The starting design is a helical minibinder of 71 residues, lying mainly with its third helix against holo-[acyl-carrier-protein] synthase from Actinomycetes. Every structure and outcome here reflects how a prediction model sees the interface, and none comes from an experiment.

The target: MILGLGVDLVFVPDFARQLEVPGTRFLEVFTGAERRAVERRVADRRVDSGGSAADHYAARWAAKEAFIKAWSVAIAGQAPPIAPSDVVWQEIEVYSDAWSRPLLRLHGAVAREVTRTLGPLSGSTGQKPGPADPKSGSTGQKPGPAEPNSGPADQESGSEFEIRIHLSMSHDGDAATATVIIEQV

The starting binder: GDDDDDDADAEEARRLVAEFARRLARLAEERGGDLEEKVERAARRLRRALRKGQSPSNIYALFYYFMRRLR

A model of the two together, with the target as the first chain:
């Protein structure tokens, strides 16, 4: 079920000027991982990154704003859990899968309030679990002998649903855009 | 140490809010009436961010956020 949809459109020349102010800390609203990903895209000839770094940063800013808009729609009728002046923009992080498809990862207060207002985040959308450990390997092959519980006491076992966040980004000419869909699955 | 870093960030945040409030006021003066309420609201939200201890980067982002809406 689609809970919310948001779109944002950024005029890249205005955005780029913010990155060029001497001594500016504006770029720090992007995480180190986001900044490294933009650098890799600009350098990578196999990916059509035909834009400048500013185009890619502007698209990621659009993604953060589009997410806030989608969340606002998903909670229609309620006050924003986080006022715009309280948003920590680094908590809305753009990342990519192994095929360079963009995704959103939420952190901190944003992740907590999205979970509180909408429900549990999927593993690919929520905070990234620690990759190394723990136990992932230890339980893989040892089915506990008691694995029985198709129990019919599944009263409202809708506890298995989760929130997924979908992201698409593009830039062309002087514009960068992002669309976010928040879905309950 | 950590207190010195927090003090430097707080000082920068105060400086940014003061500068951005001045730029907003100049914009309202240059463009006239329709912007005055929007500029005052933006300035109030920048001051709120400062009181809430927002980082300099997020104060900058909030200013950019409002400038896009003041076209």
């Amino acid at each position: 079920m689609i809970l919310g949809l948001g779109v944002d459109l950024v005029f890249v020349p205005d955005f780029a000027r913010q990155l060029e102010v001497p001594g500016t800390r504006f770029l720090e609203v992007f995480t180190g991982a986001e900044r490294r990903a933009v650098e890799r895209r600009v350098a990578d000839r196999r990916v059509d990154s035909g834009g400048s770094a500013a185009d890619h940063y502007a698209a990621r800013w659009a993604a953060k704003e589009a997410f806030i808009k989608a969340w606002s729609v998903a909670i229609a009728g309620q006050a924003p859990p986080i006022a715009p002046s309280d948003v920590v923009w680094q908590e809305i992080e753009v990342y990519s899968d192994a095929w360079s498809r963009p995704l959103l990862r939420l952190h901190g207060a944003v992740a907590r309030e999205v979970t509180r207002t909408l429900g549990p985040l999927s593993g690919s959308t929520g905070q990234k679990p620690g990759p190394a450990d723990p136990k992932s390997g230890s339980t893989g092959q040892k089915p506990g002998p008691a694995e029985p519980n198709s129990g019919p006491a599944d009263q409202e076992s809708g506890s298995e649903f989760e929130i997924r966040i979908h992201l698409s980004m593009s830039h062309d000419g002087d514009a960068a855009t992002a669309t976010v869909i928040i879905e309950q699955v | 140490g950590d207190d010195d870093d927090d003090d430097a960030d707080a000082e920068e945040a105060r400086r940014l809010v003061a500068e951005f409030a001045r730029r907003l006021a100049r914009l309202a003066e240059e463009r006239g009436g329709d912007l005055e309420e929007k500029v005052e609201r933006a300035a109030r939200r920048l001051r709120r961010a400062l009181r809430k201890g927002q980082s300099p980067s997020n104060i900058y982002a909030l200013f950019y956020y409002f400038m896009r809406r003041l076209r």

Along that helix, the binder's Tyr60, Ala61 and Tyr64 gather around the target's Phe26, while Arg68 and Arg69 pair with the target's Glu65. The second helix and the following loop meet the target's Ser85 to Val87, and the first helix offers acidic side chains to its Arg25. In each round, a script makes substitutions in the parent, meaning the best design so far.

We begin with Q54Y, which scores below the parent. From the binder's loop, Gln54 hydrogen-bonds to the backbone of the target's Ser85 and Val87. Tyrosine instead rests on Asp86 and bonds to its backbone. A rigid ring may fit this stretch less well than a slim, flexible side chain.

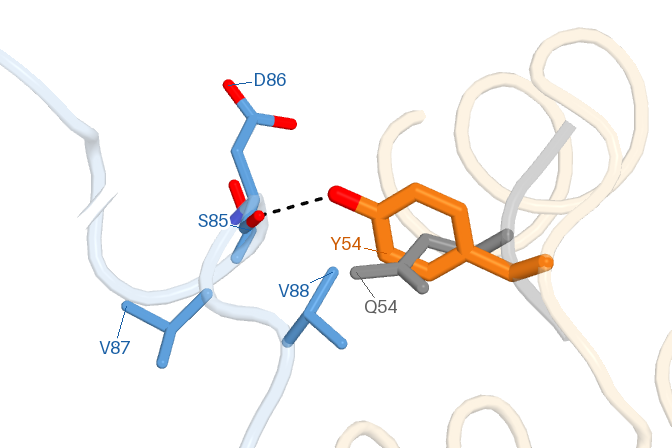
Q54Y beside the target's Ser85 to Val88, with the old side chain in gray, the new one in orange and target residues in blue. Here and below, any dashes link polar atoms that lie close in one sampled model; the text follows the consensus of the predictions, so the two can differ.

Round two, Q54R/R68K, comes out level with the parent. Arg54 also gives up the glutamine's bonds, reaching the backbone of the target's Asp86 and leaning on Val88, so those original bonds seem replaceable. Lys68 preserves arginine's salt bridges to the target's Asp8 and Glu65 and its bond to the Leu9 backbone, suggesting that either positive side chain can serve.

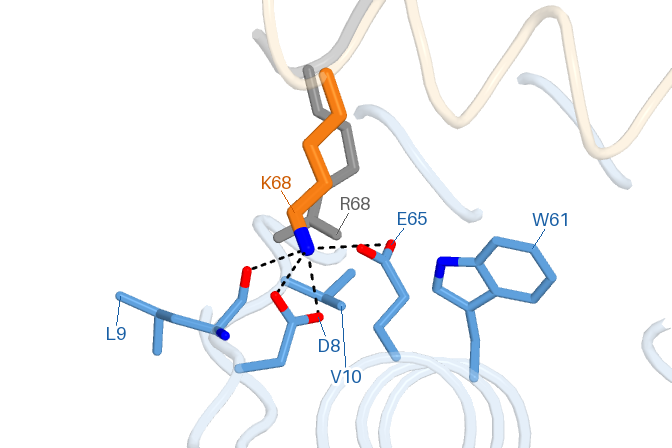
R68K with the target's Asp8, Leu9 and Glu65.

With R45Y/Q54Y, the design scores below the parent. In the second helix, Arg45 only grazes the target's Pro84 and Ser85, whereas Tyr45 packs against Ser85. Tyr54 lies over Ser85 and Asp86 and bonds to the latter, while the binder's Asn58 loses its bond to the target's Trp89 backbone. Since Q54Y is unfavorable alone, we cannot blame Tyr45.

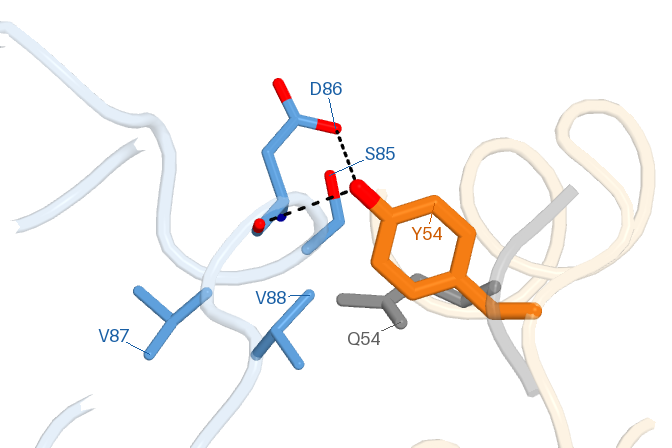
Q54Y against the target's Ser85, Asp86 and Val87.

Next is A61D, and it scores far below the parent. Ala61, in the third helix, tucks its methyl group against the target's Phe26 and Trp61. With aspartate, the model finds no placement of the binder that it trusts. The likely reason is the cost of burying a larger, charged group among aromatic rings.

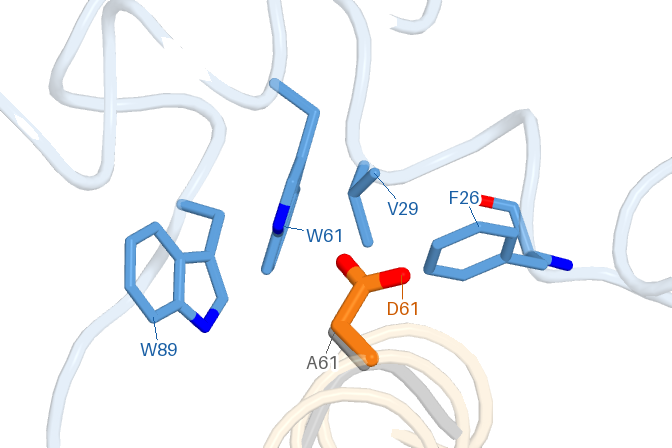
A61D, laid onto the parent's pose, near the target's Phe26 and Trp61.

N58T lands far below the parent. Asn58, near the start of the third helix, bonds to the target's Gln90 and Trp89 backbone, while threonine merely brushes Ser85 and Val87. The binder's Gln54 also loses its backbone bonds, and its Arg48 loses a salt bridge to the target's Asp86. Branching close to the backbone may unsettle this whole corner.

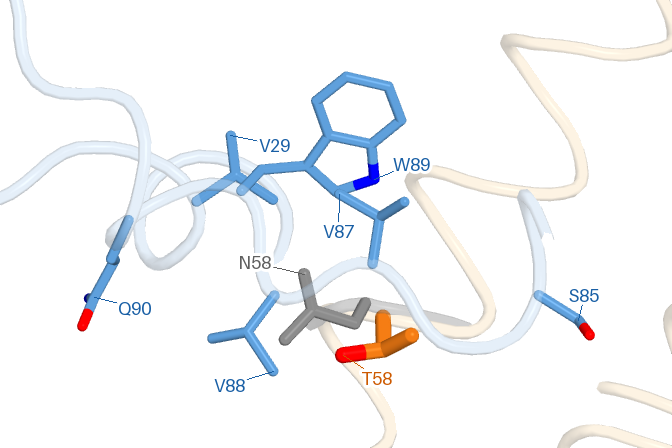
N58T among the target's Ser85, Val87, Trp89 and Gln90.

Round six brings Y64I and no appreciable change in score. Tyr64 packs against the target's Phe15, Gln18, Phe26 and Trp61. Isoleucine keeps only Gln18 and Phe26, and the binder's Tyr65 slips off the target's Glu65. A smaller hydrophobic group apparently suffices here.

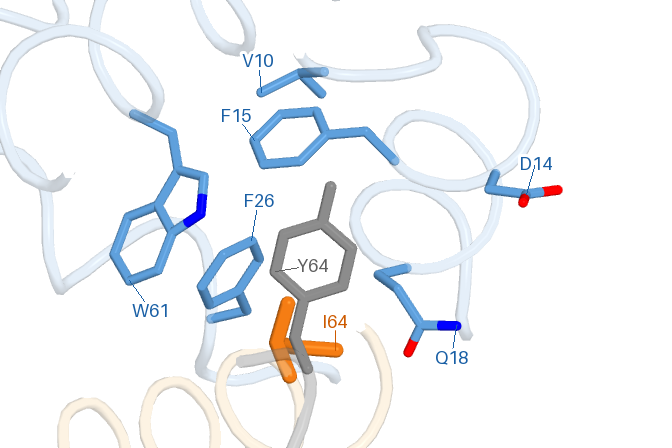
Y64I with the target's Phe15, Gln18, Phe26 and Trp61.

R68G/R69A scores far below the parent. Neither new residue holds a steady contact, so the salt bridges to the target's Asp8 and Glu65 go, along with the bond to Leu9. The binder's Arg71 picks up that Leu9 backbone and Tyr64 reaches the target's Val10, but Arg48, Gln54 and Asn58 all lose polar contacts. The acidic patch probably needs a positive partner, although glycine could also weaken the helix.

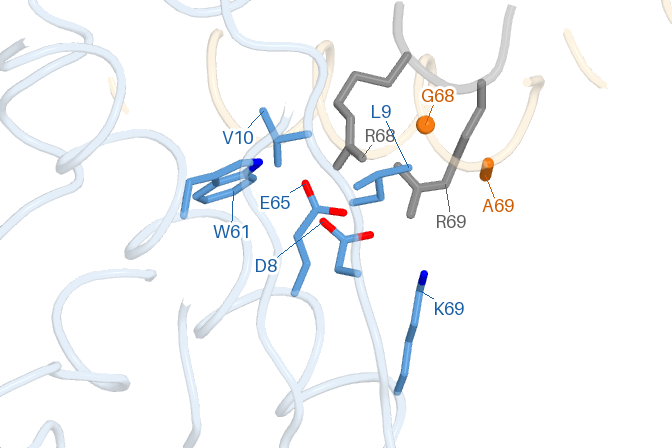
R68G/R69A facing the target's Asp8, Leu9, Glu65 and Lys69.

For S57A/N58L, the result is about even with the parent. Ala57 still packs on the target's Arg25 and Glu28, without serine's bond to Gln90. Leu58 trades asparagine's bonds for packing on Val88, and the binder's Gln54 lets go of the target's Val87. Hydrophobic contact may make up for lost hydrogen bonds, or the two substitutions may offset each other.

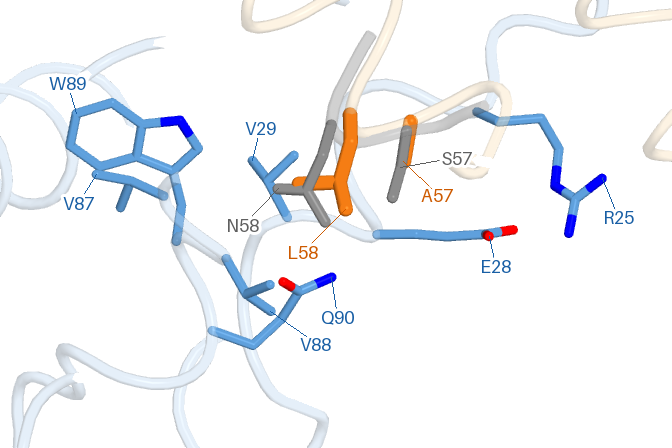
S57A/N58L near the target's Arg25, Glu28, Val88 and Gln90.

Round nine, E12R/R69K, falls far below the parent. In the first helix, Glu12 forms a salt bridge with the target's Arg25, and arginine replaces that attraction with like charges side by side. Lys69 loses the bridge to the target's Glu65, though it also escapes the target's own nearby lysine. Either lost bridge could be responsible.

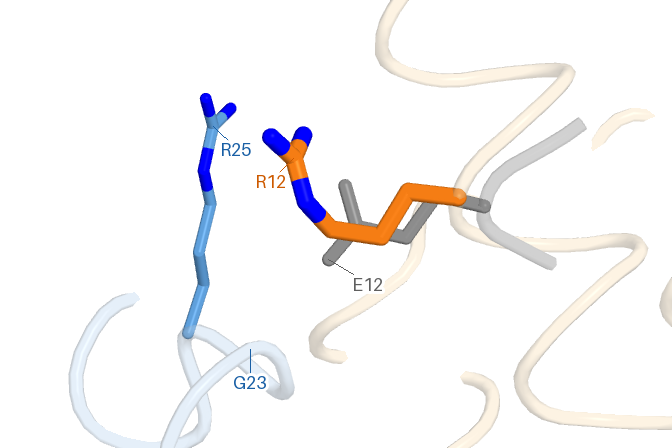
E12R beside the target's Gly23 and Arg25.

Then comes N58D, scoring below the parent. Aspartate has asparagine's shape, but its side chain cannot donate a hydrogen bond. The bonds to the target's Trp89 and Gln90 give way to faint contact with Val29 and Val87 to Trp89, and the binder's Gln54 loses its bond to Val87. Like threonine, and unlike leucine, it seems to offer no firm packing in exchange.

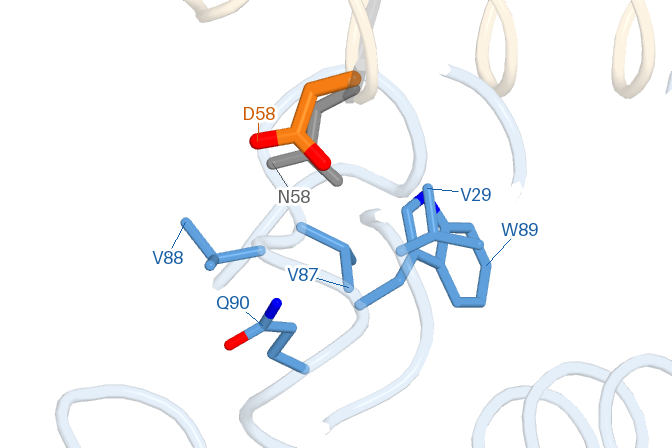
N58D with the target's Val29 and Val87 to Gln90.

S57A/Y60Q scores above the parent and takes its place. Tyr60 packs on the target's Gln18, Thr24 and Phe26. Glutamine keeps the Phe26 contact while hydrogen-bonding to Thr24 and to both the side chain and backbone of Gln18, which plausibly suits this polar rim of the aromatic patch. Ala57 gives up the Gln90 bond and adds Phe26 to its packing on Arg25 and Glu28. Neither substitution is tried alone, so the credit belongs to the pair.

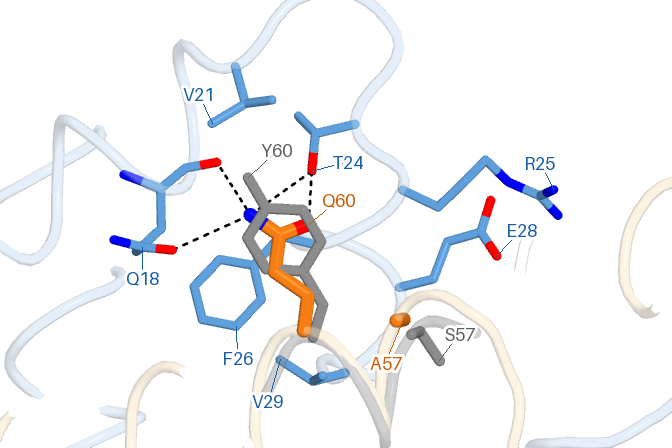
Y60Q/S57A with the target's Gln18, Thr24, Arg25, Phe26 and Glu28.

On this new parent, D6T leaves the score essentially unchanged. Neither aspartate nor threonine makes a lasting contact with the target from this spot in the first helix.

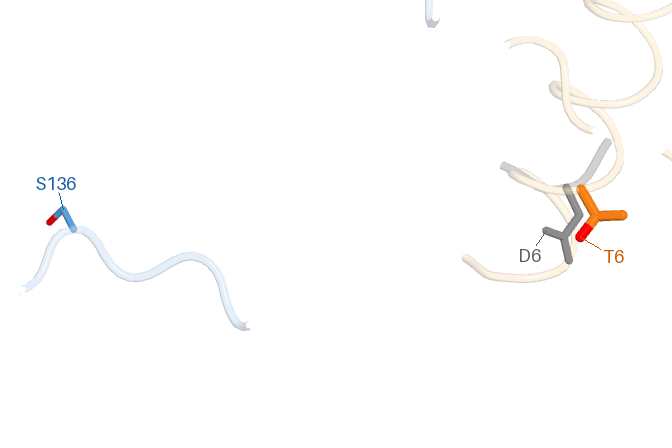
D6T with the target's Ser136.

P56I/Q60N scores far below the parent. At the head of the third helix, isoleucine packs on the target's Arg25, which proline now scarcely reaches. The shorter Asn60 loses the bonds to Gln18, bonding to the Thr24 backbone and packing on Thr24 and Phe26. The binder's Tyr64 gains contact with Phe26, while its Arg48 loses a bond to the target's Ser85. Reduced reach may matter, as may losing a proline that helps start the helix.

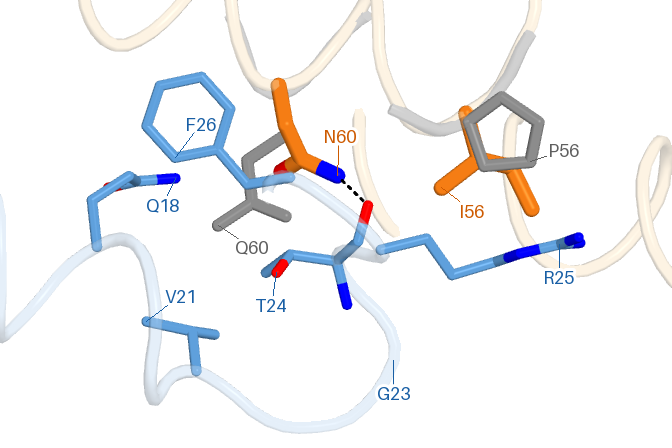
Q60N/P56I near the target's Gln18, Thr24, Arg25 and Phe26.

In round fourteen, R45Q scores above the parent and is carried forward. Arg45 only skims the target's Ala83 to Ser85. Glutamine settles against Ser85 and bonds to both its side chain and its backbone. This substitution comes alone, so it earns the credit, probably because a shorter, neutral amide matches the serine's distance and chemistry.

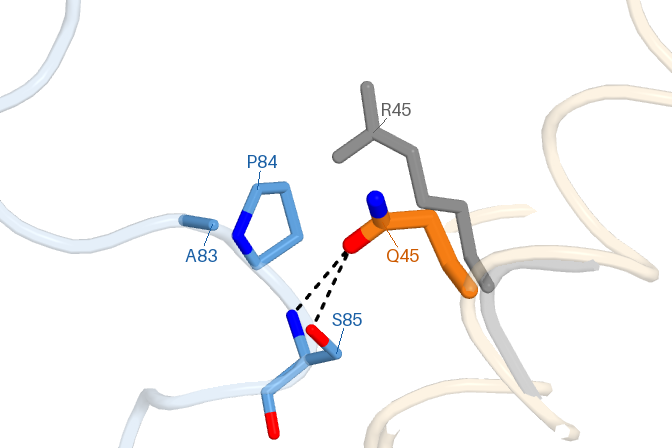
R45Q beside the target's Ala83, Pro84 and Ser85.

Q60E/L70I roughly ties with the parent. Glu60 loses the bonds to the target's Gln18, but keeps one to Thr24, adds one to the Arg25 backbone, and packs along Thr24 to Phe26. The binder's Pro56, Asn58 and Tyr64 gain contacts with the target's Arg25, Trp89 and Phe26, respectively. Position 70 has no steady contact before or after.

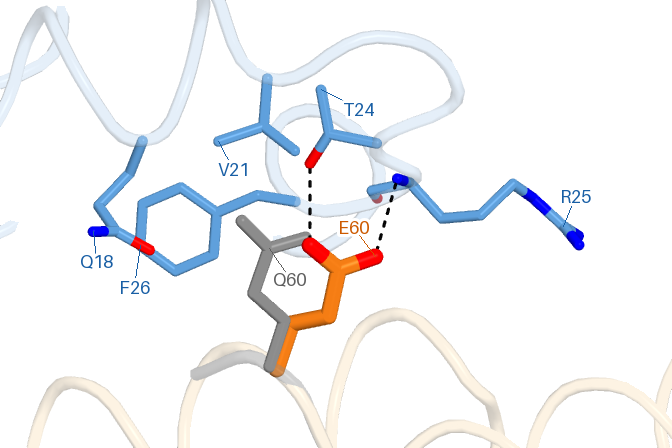
Q60E with the target's Gln18, Thr24, Arg25 and Phe26.

D2S/Q60E also scores on a par with the parent. Position 2 holds no contact with either side chain. Glu60 again bonds to the target's Thr24 and Arg25 backbone, and the binder's Asn58 and Tyr64 make the same gains. The Gln18 bonds therefore look dispensable, and their loss alone is unlikely to explain the drop with P56I/Q60N.

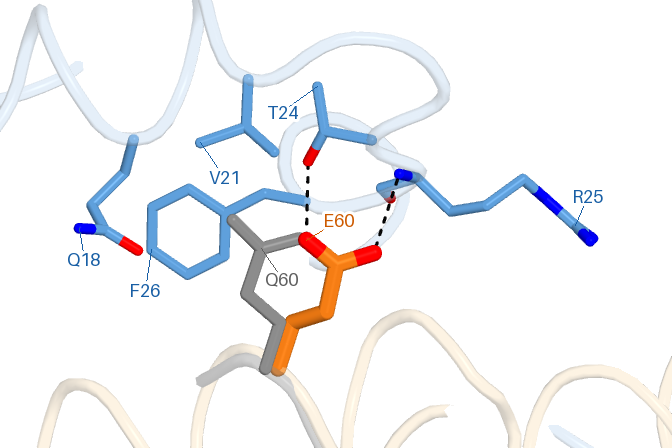
Q60E among the target's Gln18, Val21, Thr24, Arg25 and Phe26.

The best design overall comes from round fourteen and carries R45Q/S57A/Y60Q. It scores far above the start, and its interface is predicted with confidence.

Its sequence: GDDDDDDADAEEARRLVAEFARRLARLAEERGGDLEEKVERAARQLRRALRKGQSPANIQALFYYFMRRLR

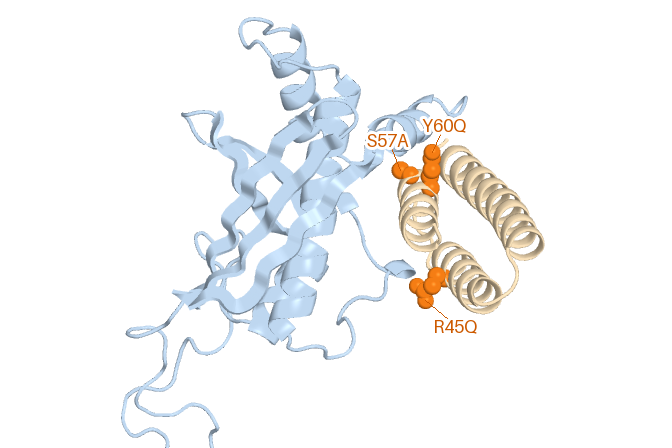
The whole final complex, with the target in pale blue, the binder in pale orange and side chains that differ from the start as orange spheres.

So what does this target want from a binder? At the center, the predictions favor a small nonpolar residue at binder position 61, against the target's Phe26 and Trp61, with tyrosine or isoleucine at 64. The binder's Leu62, Tyr65 and Phe66 cover the target's Pro84, though no round varies them. Around this core, the predictions favor glutamine at 45 for the target's Ser85, and alanine at 57 together with glutamine or glutamate at 60. Glutamine at 54 and asparagine at 58 work well, with arginine and leucine, respectively, tolerated in the combinations tried. Charges are best kept complementary, with acidic side chains facing the target's Arg25 and positive ones at binder positions 68 and 69 facing its acidic patch.

The predictions disfavor aspartate at 61, threonine or aspartate at 58, and tyrosine at 54. They also argue against removing both arginines at 68 and 69, and against the pairs E12R/R69K and P56I/Q60N.